Mutating an antibody Fv against a DUF1493 family protein

The binder covers a patch of helices and loops on its target, a DUF1493 family protein, where acidic and basic side chains mix with histidines and a few hydrophobic groups. All structures and binding changes here are computed from predicted interfaces, not measured.

Target sequence: MNEEINLEKLKKLMTHTFGVGDVSLDTKVNELNTLSEDNEHFIKLFQNEFNVNMESFSYYEYFEEDEFILLSVLKRIFPMIRKKKKPLKVKHLLSVIRNGKWFDP

Starting Fv: VH: QVQLVQSGAEVKKPGSSVKVSCKASGGTLRNYRSHWVRQAPGQGLEWMGGITLFSGLTDYNQRFKGRVTITADESTSTAYMELSSLRSEDTAVYYCARNNGEKQSRRLIDYWGQGTLVTVSS VL: DIVMTQTPLSLSVTPGQPASISCRSSQSRRTKSNSYILHWYLQKPGQSPQLLIYFAKKRASGVPDRFSGSGSGTDFTLKISRVEAEDVGVYYCMQYSFFTYTFGQGTKLEIK

Predicted complex (target, then binder):
């Protein structure tokens, strides 16, 4: 019951911030090809909507840094600077909501 | 093809409120953001705020926060803008507008209604 | 608050001559993801605004190829290669950032 309500709220939040229509438990929030500003805003709205403690959330493990243009040039020259990002699934976000605070999947 | 039709012109007294409607037809509107942009006589365009119809969540220009309320009825594909505590400088054409629904980030505005003139005079 | 500054604010052009309108964002540090999020609108006399150019340089549907956009970061330009009588109106740039939308002051284009 609460899980269905939370999923609906989460879908509404994702539609608002990212404009996505289809969201499932396996949807990866960080693979939607979105602006860094929108990703940062989503995390703030998620924390506020669900009253979740996000102090342990490591943003850059999941989302690309919105790099300045100079840094983009350096990464083209030195590709080993790039980091692989962990997937962020909707079902994990639901578990975080249930827990009341962030924890790593 | 999406069409946006707004409610008709209004004449209001200072201190009152006005509520303008914007009905969309054609296509799926659920994921769209509806926006309100105003233009005072002889002046430029000013974004007031927006709403995502499916979520009911809003973003406001801080200049209007506290006086503007944007709502939506997803079932009728209609957005509403209510501006309260009207002053003479609120005399303007009020446009509804929206994204075309093809962009995930909703980064632009590409469909516009015909505009609604609101005149505030005593 | 972001301010979009257009120059000139008014432009009088002989038909067939080129026109150029500049737009500068006060957002001084630009990033890869937002360096091109700038759009141009035309409001013809008595009409609603209409999208002209989006993402700095892409023409909206039905827009003639005499219109072109360029720039990135903080400085953007709209060009009309040969102005026609139907091009009269007010041109606005608009920038999206963090769920807010900011218009420039407008540039009025008139036929000389």
């Amino acid at each position: 019951m609460n899980e269905e309500i939370n999923l609906e709220k989460l879908k509404k939040l994702m539609t608002h911030t990212f404009g996505v229509g289809d969201v499932s438990l396996d949807t990866k929030v960080n693979e939607l090809n979105t602006l860094s500003e929108d990703n940062e805003h989503f995390i703030k709205l998620f924390q506020n909507e669900f009253n979740v403690n996000m102090e342990s959330f490591s943003y850059y493990e999941y989302f690309e840094e919105d790099e300045f243009i100079l840094l983009s040039v350096l990464k083209r020259i030195f590709p080993m600077i790039r980091k692989k990002k962990k997937p962020l699934k909707v079902k994990h976000l639901l578990s975080v909501i249930r827990n009341g605070k962030w924890f790593d999947p | 093809q999406v069409q946006l039709v707004q409610s008709g012109a209004e004449v209001k007294k200072p201190g009152s409120s006005v509520k303008v409607s914007c009905k969309a037809s054609g296509g799926t509107l659920r994921n769209y953001r509806s926006h309100w942009v105003r233009q005072a006589p002889g002046q430029g365009l000013e974004w007031m705020g927006g709403i995502t119809l499916f979520s009911g969540l809003t973003d406001y220009n801080q200049r209007f926060k506290g006086r503007v309320t944007i709502t939506a009825d997803e079932s009728t594909s209609t957005a509403y803008m209510e501006l309260s505590s009207l002053r003479s400088e609120d005399t303007a054409v009020y446009y509804c507008a929206r994204n075309n629904g093809e962009k995930q980030s909703r980064r632009l505005i590409d469909y516009w209604g015909q505009g609604t003139l609101v005149t505030v005079s005593s | 608050d972001i301010v979009m500054t257009q120059t000139p604010l008014s432009l009088s052009v002989t038909p067939g001559q080129p026109a150029s309108i500049s737009c500068r964002s006060s957002q001084s540090r630009r990033t890869k993801s937002n360096s091109y999020i700038l759009h141009w609108y035309l409001q013809k006399p008595g009409q609603s605004p209409q999208l002209l150019i989006y993402f700095a340089k892409k023409r909206a549907s039905g827009v003639p190829d005499r219109f072109s956009g360029s720039g990135s970061g903080t400085d953007f330009t709209l060009k009309i290669s040969r102005v026609e009588a139907e091009d009269v109106g007010v041109y606005y740039c608009m920038q999206y950032s963090f769920f807010t939308y900011t218009f420039g002051q407008g540039t009025k284009l008139e036929i000389k």

H: and L: mark the binder's heavy and light chains, each numbered sequentially, and unprefixed residues are the target's. Each candidate is built on and compared with the reference, the best design so far.

Candidate 1 combines H:Arg107→Leu, L:Lys32→Asn and L:Ser97→His. The arginine rests on Leu35, the lysine pairs backbones with Glu67, and the serine hydrogen-bonds to Glu37. These mutations are expected to weaken the complex greatly, so the start remains the reference. No reliable pose emerges to show why.

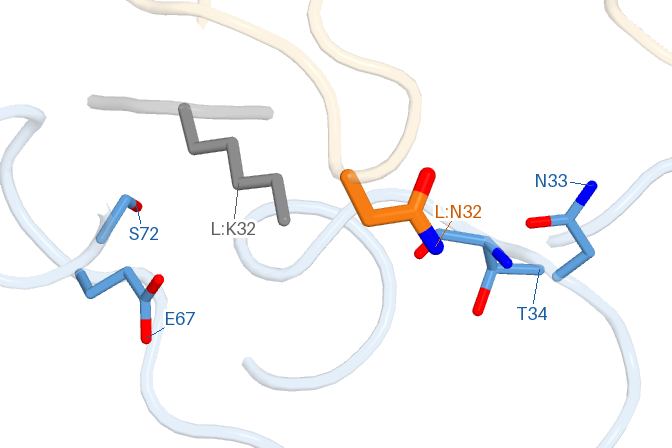
L:Lys32→Asn is overlaid on the reference pose near Thr34 and Glu67, with the old side chain gray, the new one orange and target residues blue. The close-ups each come from a single predicted structure, whose polar contacts are dashed; the text counts only contacts that most of the models share.

Candidate 2 carries L:Arg29→Phe, L:Ser33→Val, L:Phe98→Asn and L:Phe99→Glu. The arginine has no steady partner, the serine bonds to Asp66, L:Phe98 contacts Glu37, and L:Phe99 lies against Thr17 and His41. Versus the reference, this is probably a much weaker binder. Its pose is uncertain, but glutamate may be unwelcome near acidic Glu37 and Asp38.

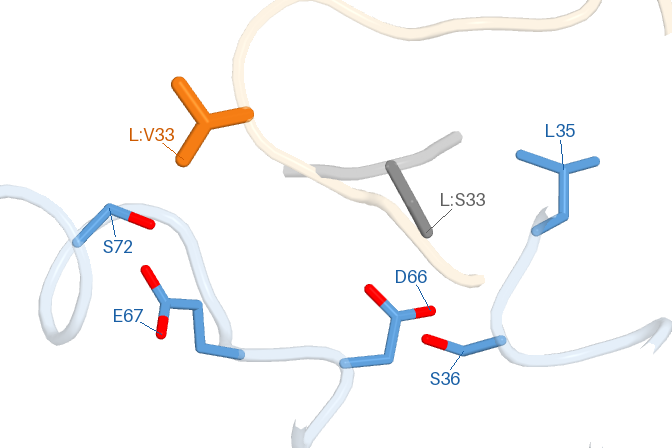
L:Ser33→Val is overlaid on the reference pose near Asp66 and Glu67.

Candidate 3 tries H:Thr52→Arg, H:Gln104→Ile and L:Phe99→Glu. The threonine hydrogen-bonds to His16, the glutamine grazes Phe18 and Gly19, and the phenylalanine covers Thr17 and His41. The set likely makes a looser binder. Its placement is unresolved, though arginine may be too long for threonine's spot.

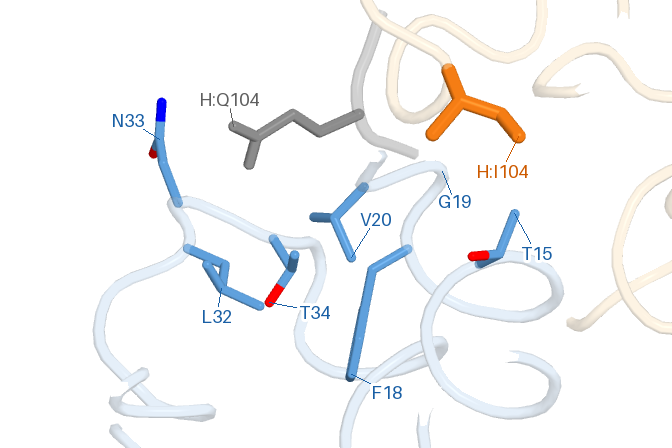
H:Gln104→Ile is overlaid on the reference pose near Phe18, Gly19 and Asn33.

Candidate 4 has H:Phe54→Trp, H:Ser55→Trp, L:Ser97→His and L:Phe99→Leu. The old heavy-chain pair sits on the helix around Lys12, while the light-chain pair meets Glu37, Thr17 and His41. The complex is predicted to form far less readily. Adjacent tryptophans might crowd the helix, but no dependable structure confirms it.

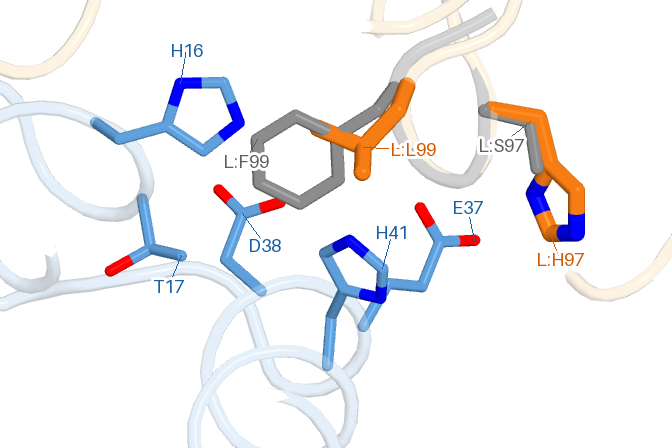
L:Phe99→Leu and L:Ser97→His are overlaid on the reference pose near Thr17, Glu37 and His41.

Candidate 5 makes H:Asp59→Thr, H:Ser105→Ile and L:Tyr96→Asn. The aspartate and serine only brush the target, whereas the tyrosine touches Leu35 and hydrogen-bonds to Asp38. Predicted affinity falls sharply. The new contacts are unknown, but asparagine is probably too short to do the tyrosine's job.

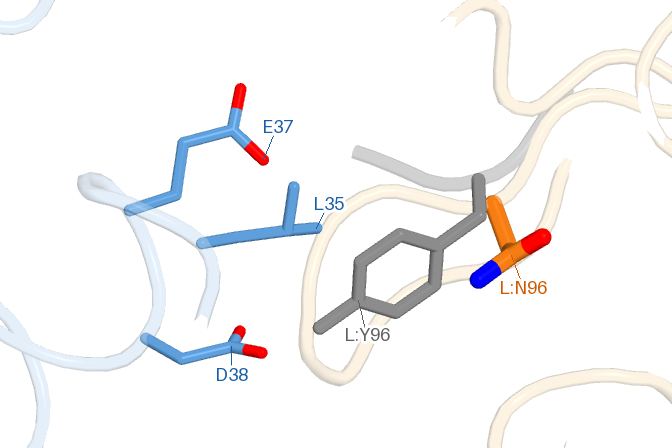
L:Tyr96→Asn is overlaid on the reference pose near Leu35 and Asp38.

Candidate 6 brings H:Lys103→Gln, H:Arg107→Tyr and L:Phe98→Asn. The lysine has no lasting contact, the arginine lies on Leu35, and the phenylalanine touches Glu37 and bonds to it through its backbone. The computed affinity far exceeds that of the reference, and all three mutations carry forward.

The pose shifts. H:Gln103 bonds to the backbone of Phe18 and Leu32, H:Tyr107 bonds to Asp38 and the Leu35 backbone, and L:Asn98 keeps the Glu37 contacts. H:Gln104 gains Asn33, while L:Thr31 leaves Asp66 and H:Arg33 loses its bond to His16. Better anchoring of CDR-H3 on the target's loops plausibly explains the gain, though no mutation is tested alone.

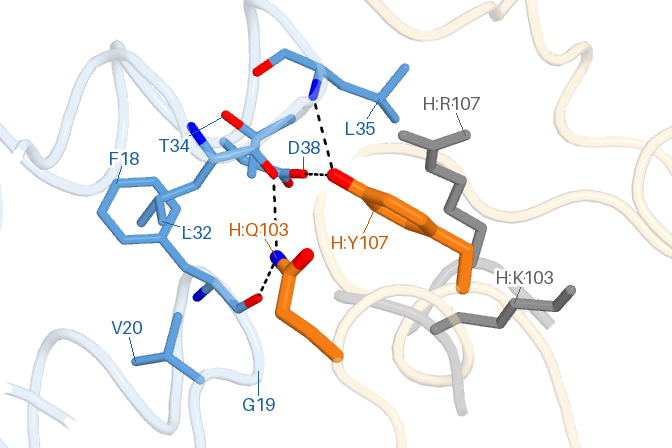
H:Arg107→Tyr and H:Lys103→Gln appear with Phe18, Leu32, Leu35 and Asp38.

Candidate 7 adds H:Phe54→Tyr, H:Gln104→Tyr and H:Arg106→Pro. The phenylalanine lies along the helix from Glu8 to Thr15, and the glutamine bonds to Leu32 and Asn33. The arginine bonds to the His16 and Thr17 backbone and forms a salt bridge with Asp38. Expect a much weaker complex. H:Tyr54 keeps only Lys12, H:Tyr104 has no steady contact, and H:Pro106 touches only Phe18. Proline offers neither charge nor hydrogen-bond donors, which likely helps unseat the loop.

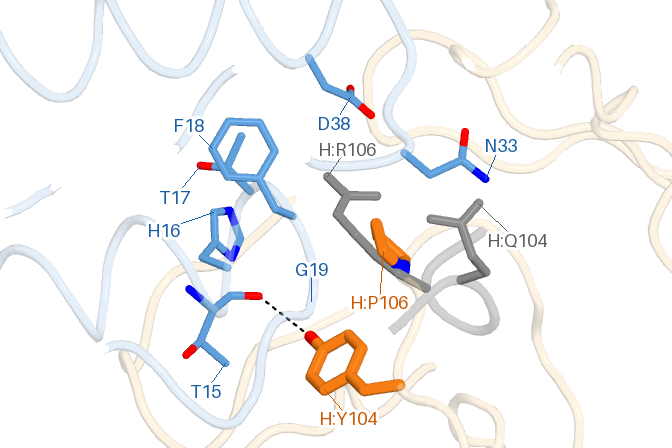
H:Arg106→Pro and H:Gln104→Tyr appear with Thr17, Phe18, Asn33 and Asp38.

Candidate 8 joins H:Phe54→Tyr with L:Thr31→Leu, L:Ser33→Asn and L:Phe99→Arg. H:Phe54 lines the same helix, the threonine and serine bond to Asn33, and L:Phe99 leans on Thr17 and His41. This variant is probably the stronger binder, and it becomes the reference.

H:Tyr54 keeps the ring's packing and adds a hydrogen bond to Glu8. L:Leu31 spreads over Asn33, Thr34 and Leu35, L:Asn33 retains a backbone bond to the target's Asn33, and L:Arg99 bonds to His41. H:Arg33 also regains His16. The added packing and polar contacts may share the credit.

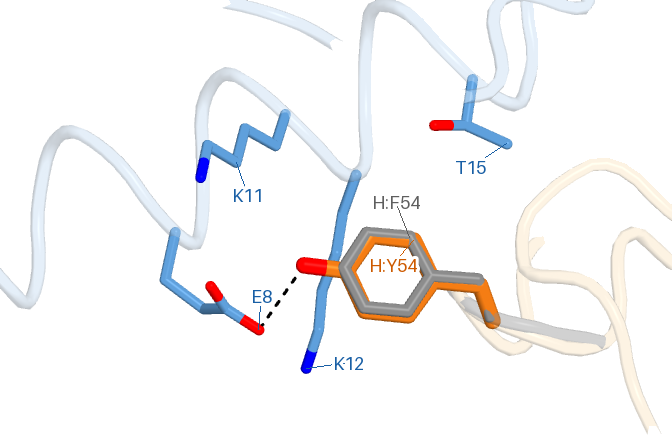
H:Phe54→Tyr appears with Glu8, Lys11, Lys12 and Thr15.

Candidate 9 introduces H:Asp59→Ile, L:Ile37→Val, L:Ser97→Met and L:Asn98→Gly. The aspartate now bonds to His16, the isoleucine touches Leu35, and the other two sit by Glu37. The result is likely a far looser binder. The three light-chain replacements keep their contacts, but H:Ile59 and H:Arg33 lose their bonds to His16, and L:Lys32 loses a salt bridge with Glu64. Depriving His16 of polar partners is a plausible cause.

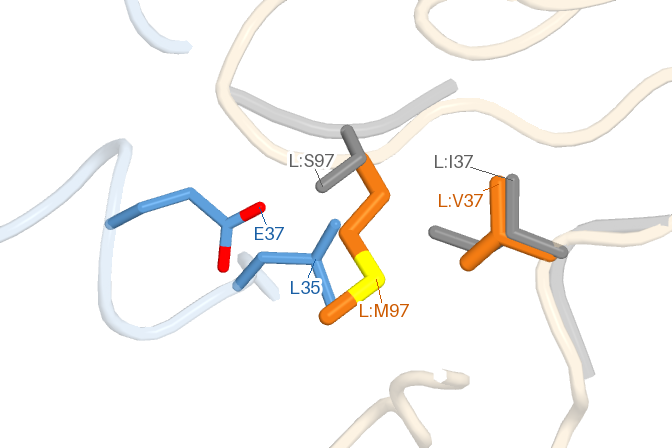
L:Ile37→Val and L:Ser97→Met appear with Leu35 and Glu37.

Candidate 10 tests H:Tyr54→Phe, H:Arg106→Lys, H:Tyr107→Asp and L:Leu31→Phe. Beforehand, H:Tyr54 bonds to Glu8, both CDR-H3 residues engage Asp38, and the leucine covers Asn33 to Leu35. The modelled complex forms much less readily. No trustworthy pose results, but an aspartate beside Asp38 would presumably be repelled.

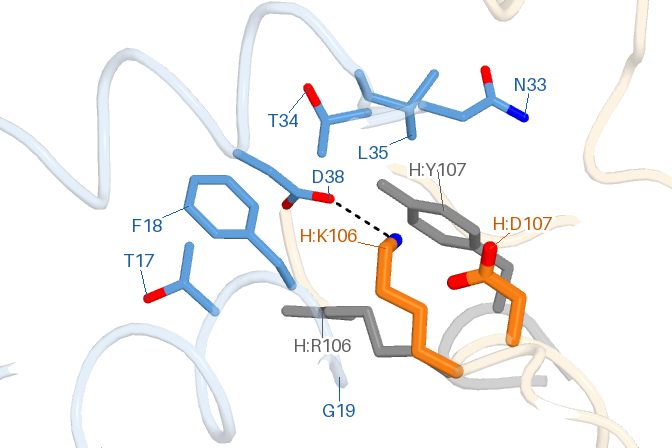
H:Arg106→Lys and H:Tyr107→Asp appear with Thr17, Leu35 and Asp38.

Candidate 11 contains H:Thr58→Ile, L:Ser97→Gly and L:Arg99→Tyr. The threonine skims His16, the serine skims Glu37, and the arginine bonds to His41. Computed affinity falls. L:Tyr99 still touches His41 but bonds to the Glu37 backbone instead, the other two stay marginal, and H:Arg33 loses its His16 bond. The contacts do not clearly explain the drop.

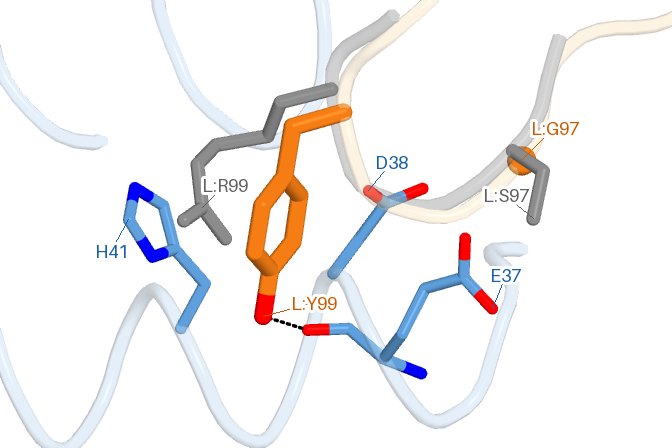
L:Arg99→Tyr and L:Ser97→Gly appear with Glu37 and His41.

Candidate 12 applies H:Arg30→Ser, L:Ile37→Glu and L:Tyr96→Phe. The arginine sits near the like-charged Lys11, the isoleucine and tyrosine touch Leu35, and the tyrosine bonds to Asp38. Predicted affinity trails the reference by a wide margin. The pose is unsettled, but placing a charge against Leu35 and removing the hydroxyl could outweigh any relief near Lys11.

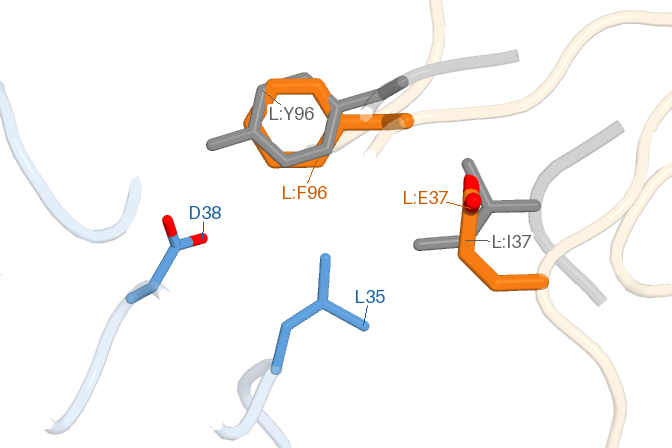
L:Tyr96→Phe and L:Ile37→Glu appear with Leu35 and Asp38.

Candidate 13 uses H:Thr52→Tyr, L:Arg29→Val and L:Leu31→Tyr. The threonine bonds to His16, the arginine now pairs with Glu37, and the leucine spans Asn33 to Leu35. These changes are expected to weaken the complex considerably. H:Tyr52 packs without the hydrogen bond, L:Val29 trades the salt bridge for contact with Leu35, and L:Tyr31 holds only Asn33. H:Arg106 gains backbone bonds, apparently too little compensation.

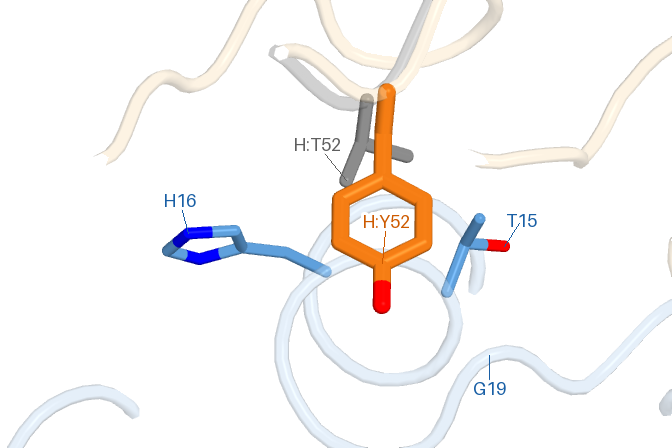
H:Thr52→Tyr appears with Thr15, His16 and Gly19.

Candidate 14 combines H:Gln103→Arg, L:Ile37→Val, L:Asn98→Tyr and L:Arg99→Phe. The glutamine bonds to the Phe18 and Leu32 backbone, and the others meet Leu35, Glu37 and His41, respectively. This is probably a weaker binder than the reference. H:Arg103 finds no stable partner and L:Phe99 packs without bonding to His41, while the other two stay in contact. The lost hydrogen bonds are the likely cost.

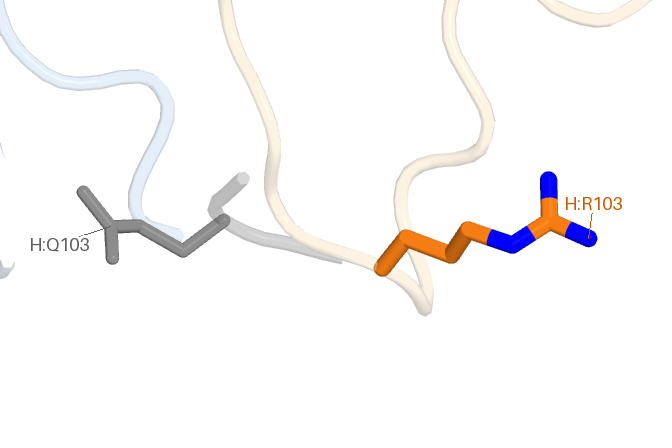
H:Gln103→Arg is shown with the reference laid onto the new pose and no target residue close enough to draw.

Candidate 15 makes H:Asp59→Pro, H:Arg106→Thr and H:Tyr107→Phe. The aspartate bonds to His16, and the arginine and tyrosine each hold Asp38 and target backbone. The mutations likely make a much looser binder. No pose is reliable, but each removes a bonding group, which could account for the loss.

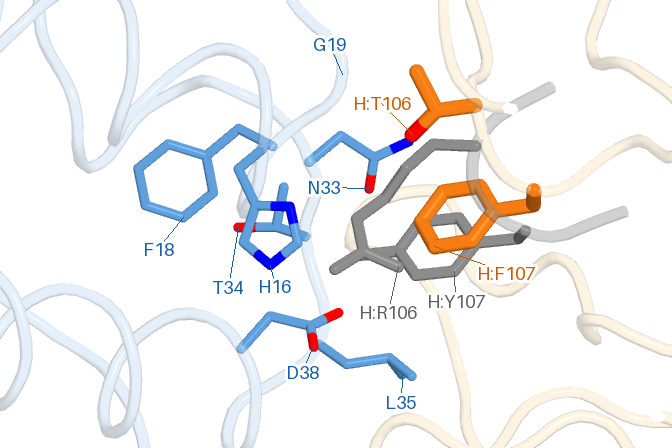
H:Arg106→Thr and H:Tyr107→Phe are overlaid on the reference pose near His16, Leu35 and Asp38.

The best design overall is candidate 8, which includes the mutations of candidate 6 and is predicted to bind far better than the start.

Final Fv: VH: QVQLVQSGAEVKKPGSSVKVSCKASGGTLRNYRSHWVRQAPGQGLEWMGGITLYSGLTDYNQRFKGRVTITADESTSTAYMELSSLRSEDTAVYYCARNNGEQQSRYLIDYWGQGTLVTVSS VL: DIVMTQTPLSLSVTPGQPASISCRSSQSRRLKNNSYILHWYLQKPGQSPQLLIYFAKKRASGVPDRFSGSGSGTDFTLKISRVEAEDVGVYYCMQYSNRTYTFGQGTKLEIK

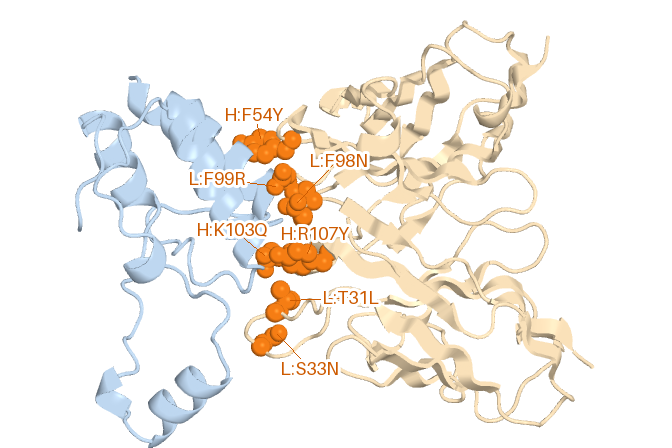
The final complex shows the target in pale blue and the binder in pale orange, with side chains that differ from the start as orange spheres.

The predictions favor a CDR-H3 that hydrogen-bonds to the target's exposed backbone through H:Gln103, H:Gln104, H:Arg106 and H:Tyr107, with the last two joining L:Tyr96 around Asp38. They also favor polar partners for the histidines: H:Arg33, H:Thr52 and H:Asp59 for His16, and L:Arg99 for His41. Aliphatic L:Leu31 and L:Ile37 suit Leu35, while H:Tyr54 supplies a ring for the helix and a hydroxyl for Glu8.

Because the mutations come in groups, single-position lessons remain inferences. With that caveat, the predictions favor keeping acids away from H:107, L:37 and L:99, avoiding bulky residues at H:52, and preserving the side chains that bond to His16, Asp38 and the loop backbone.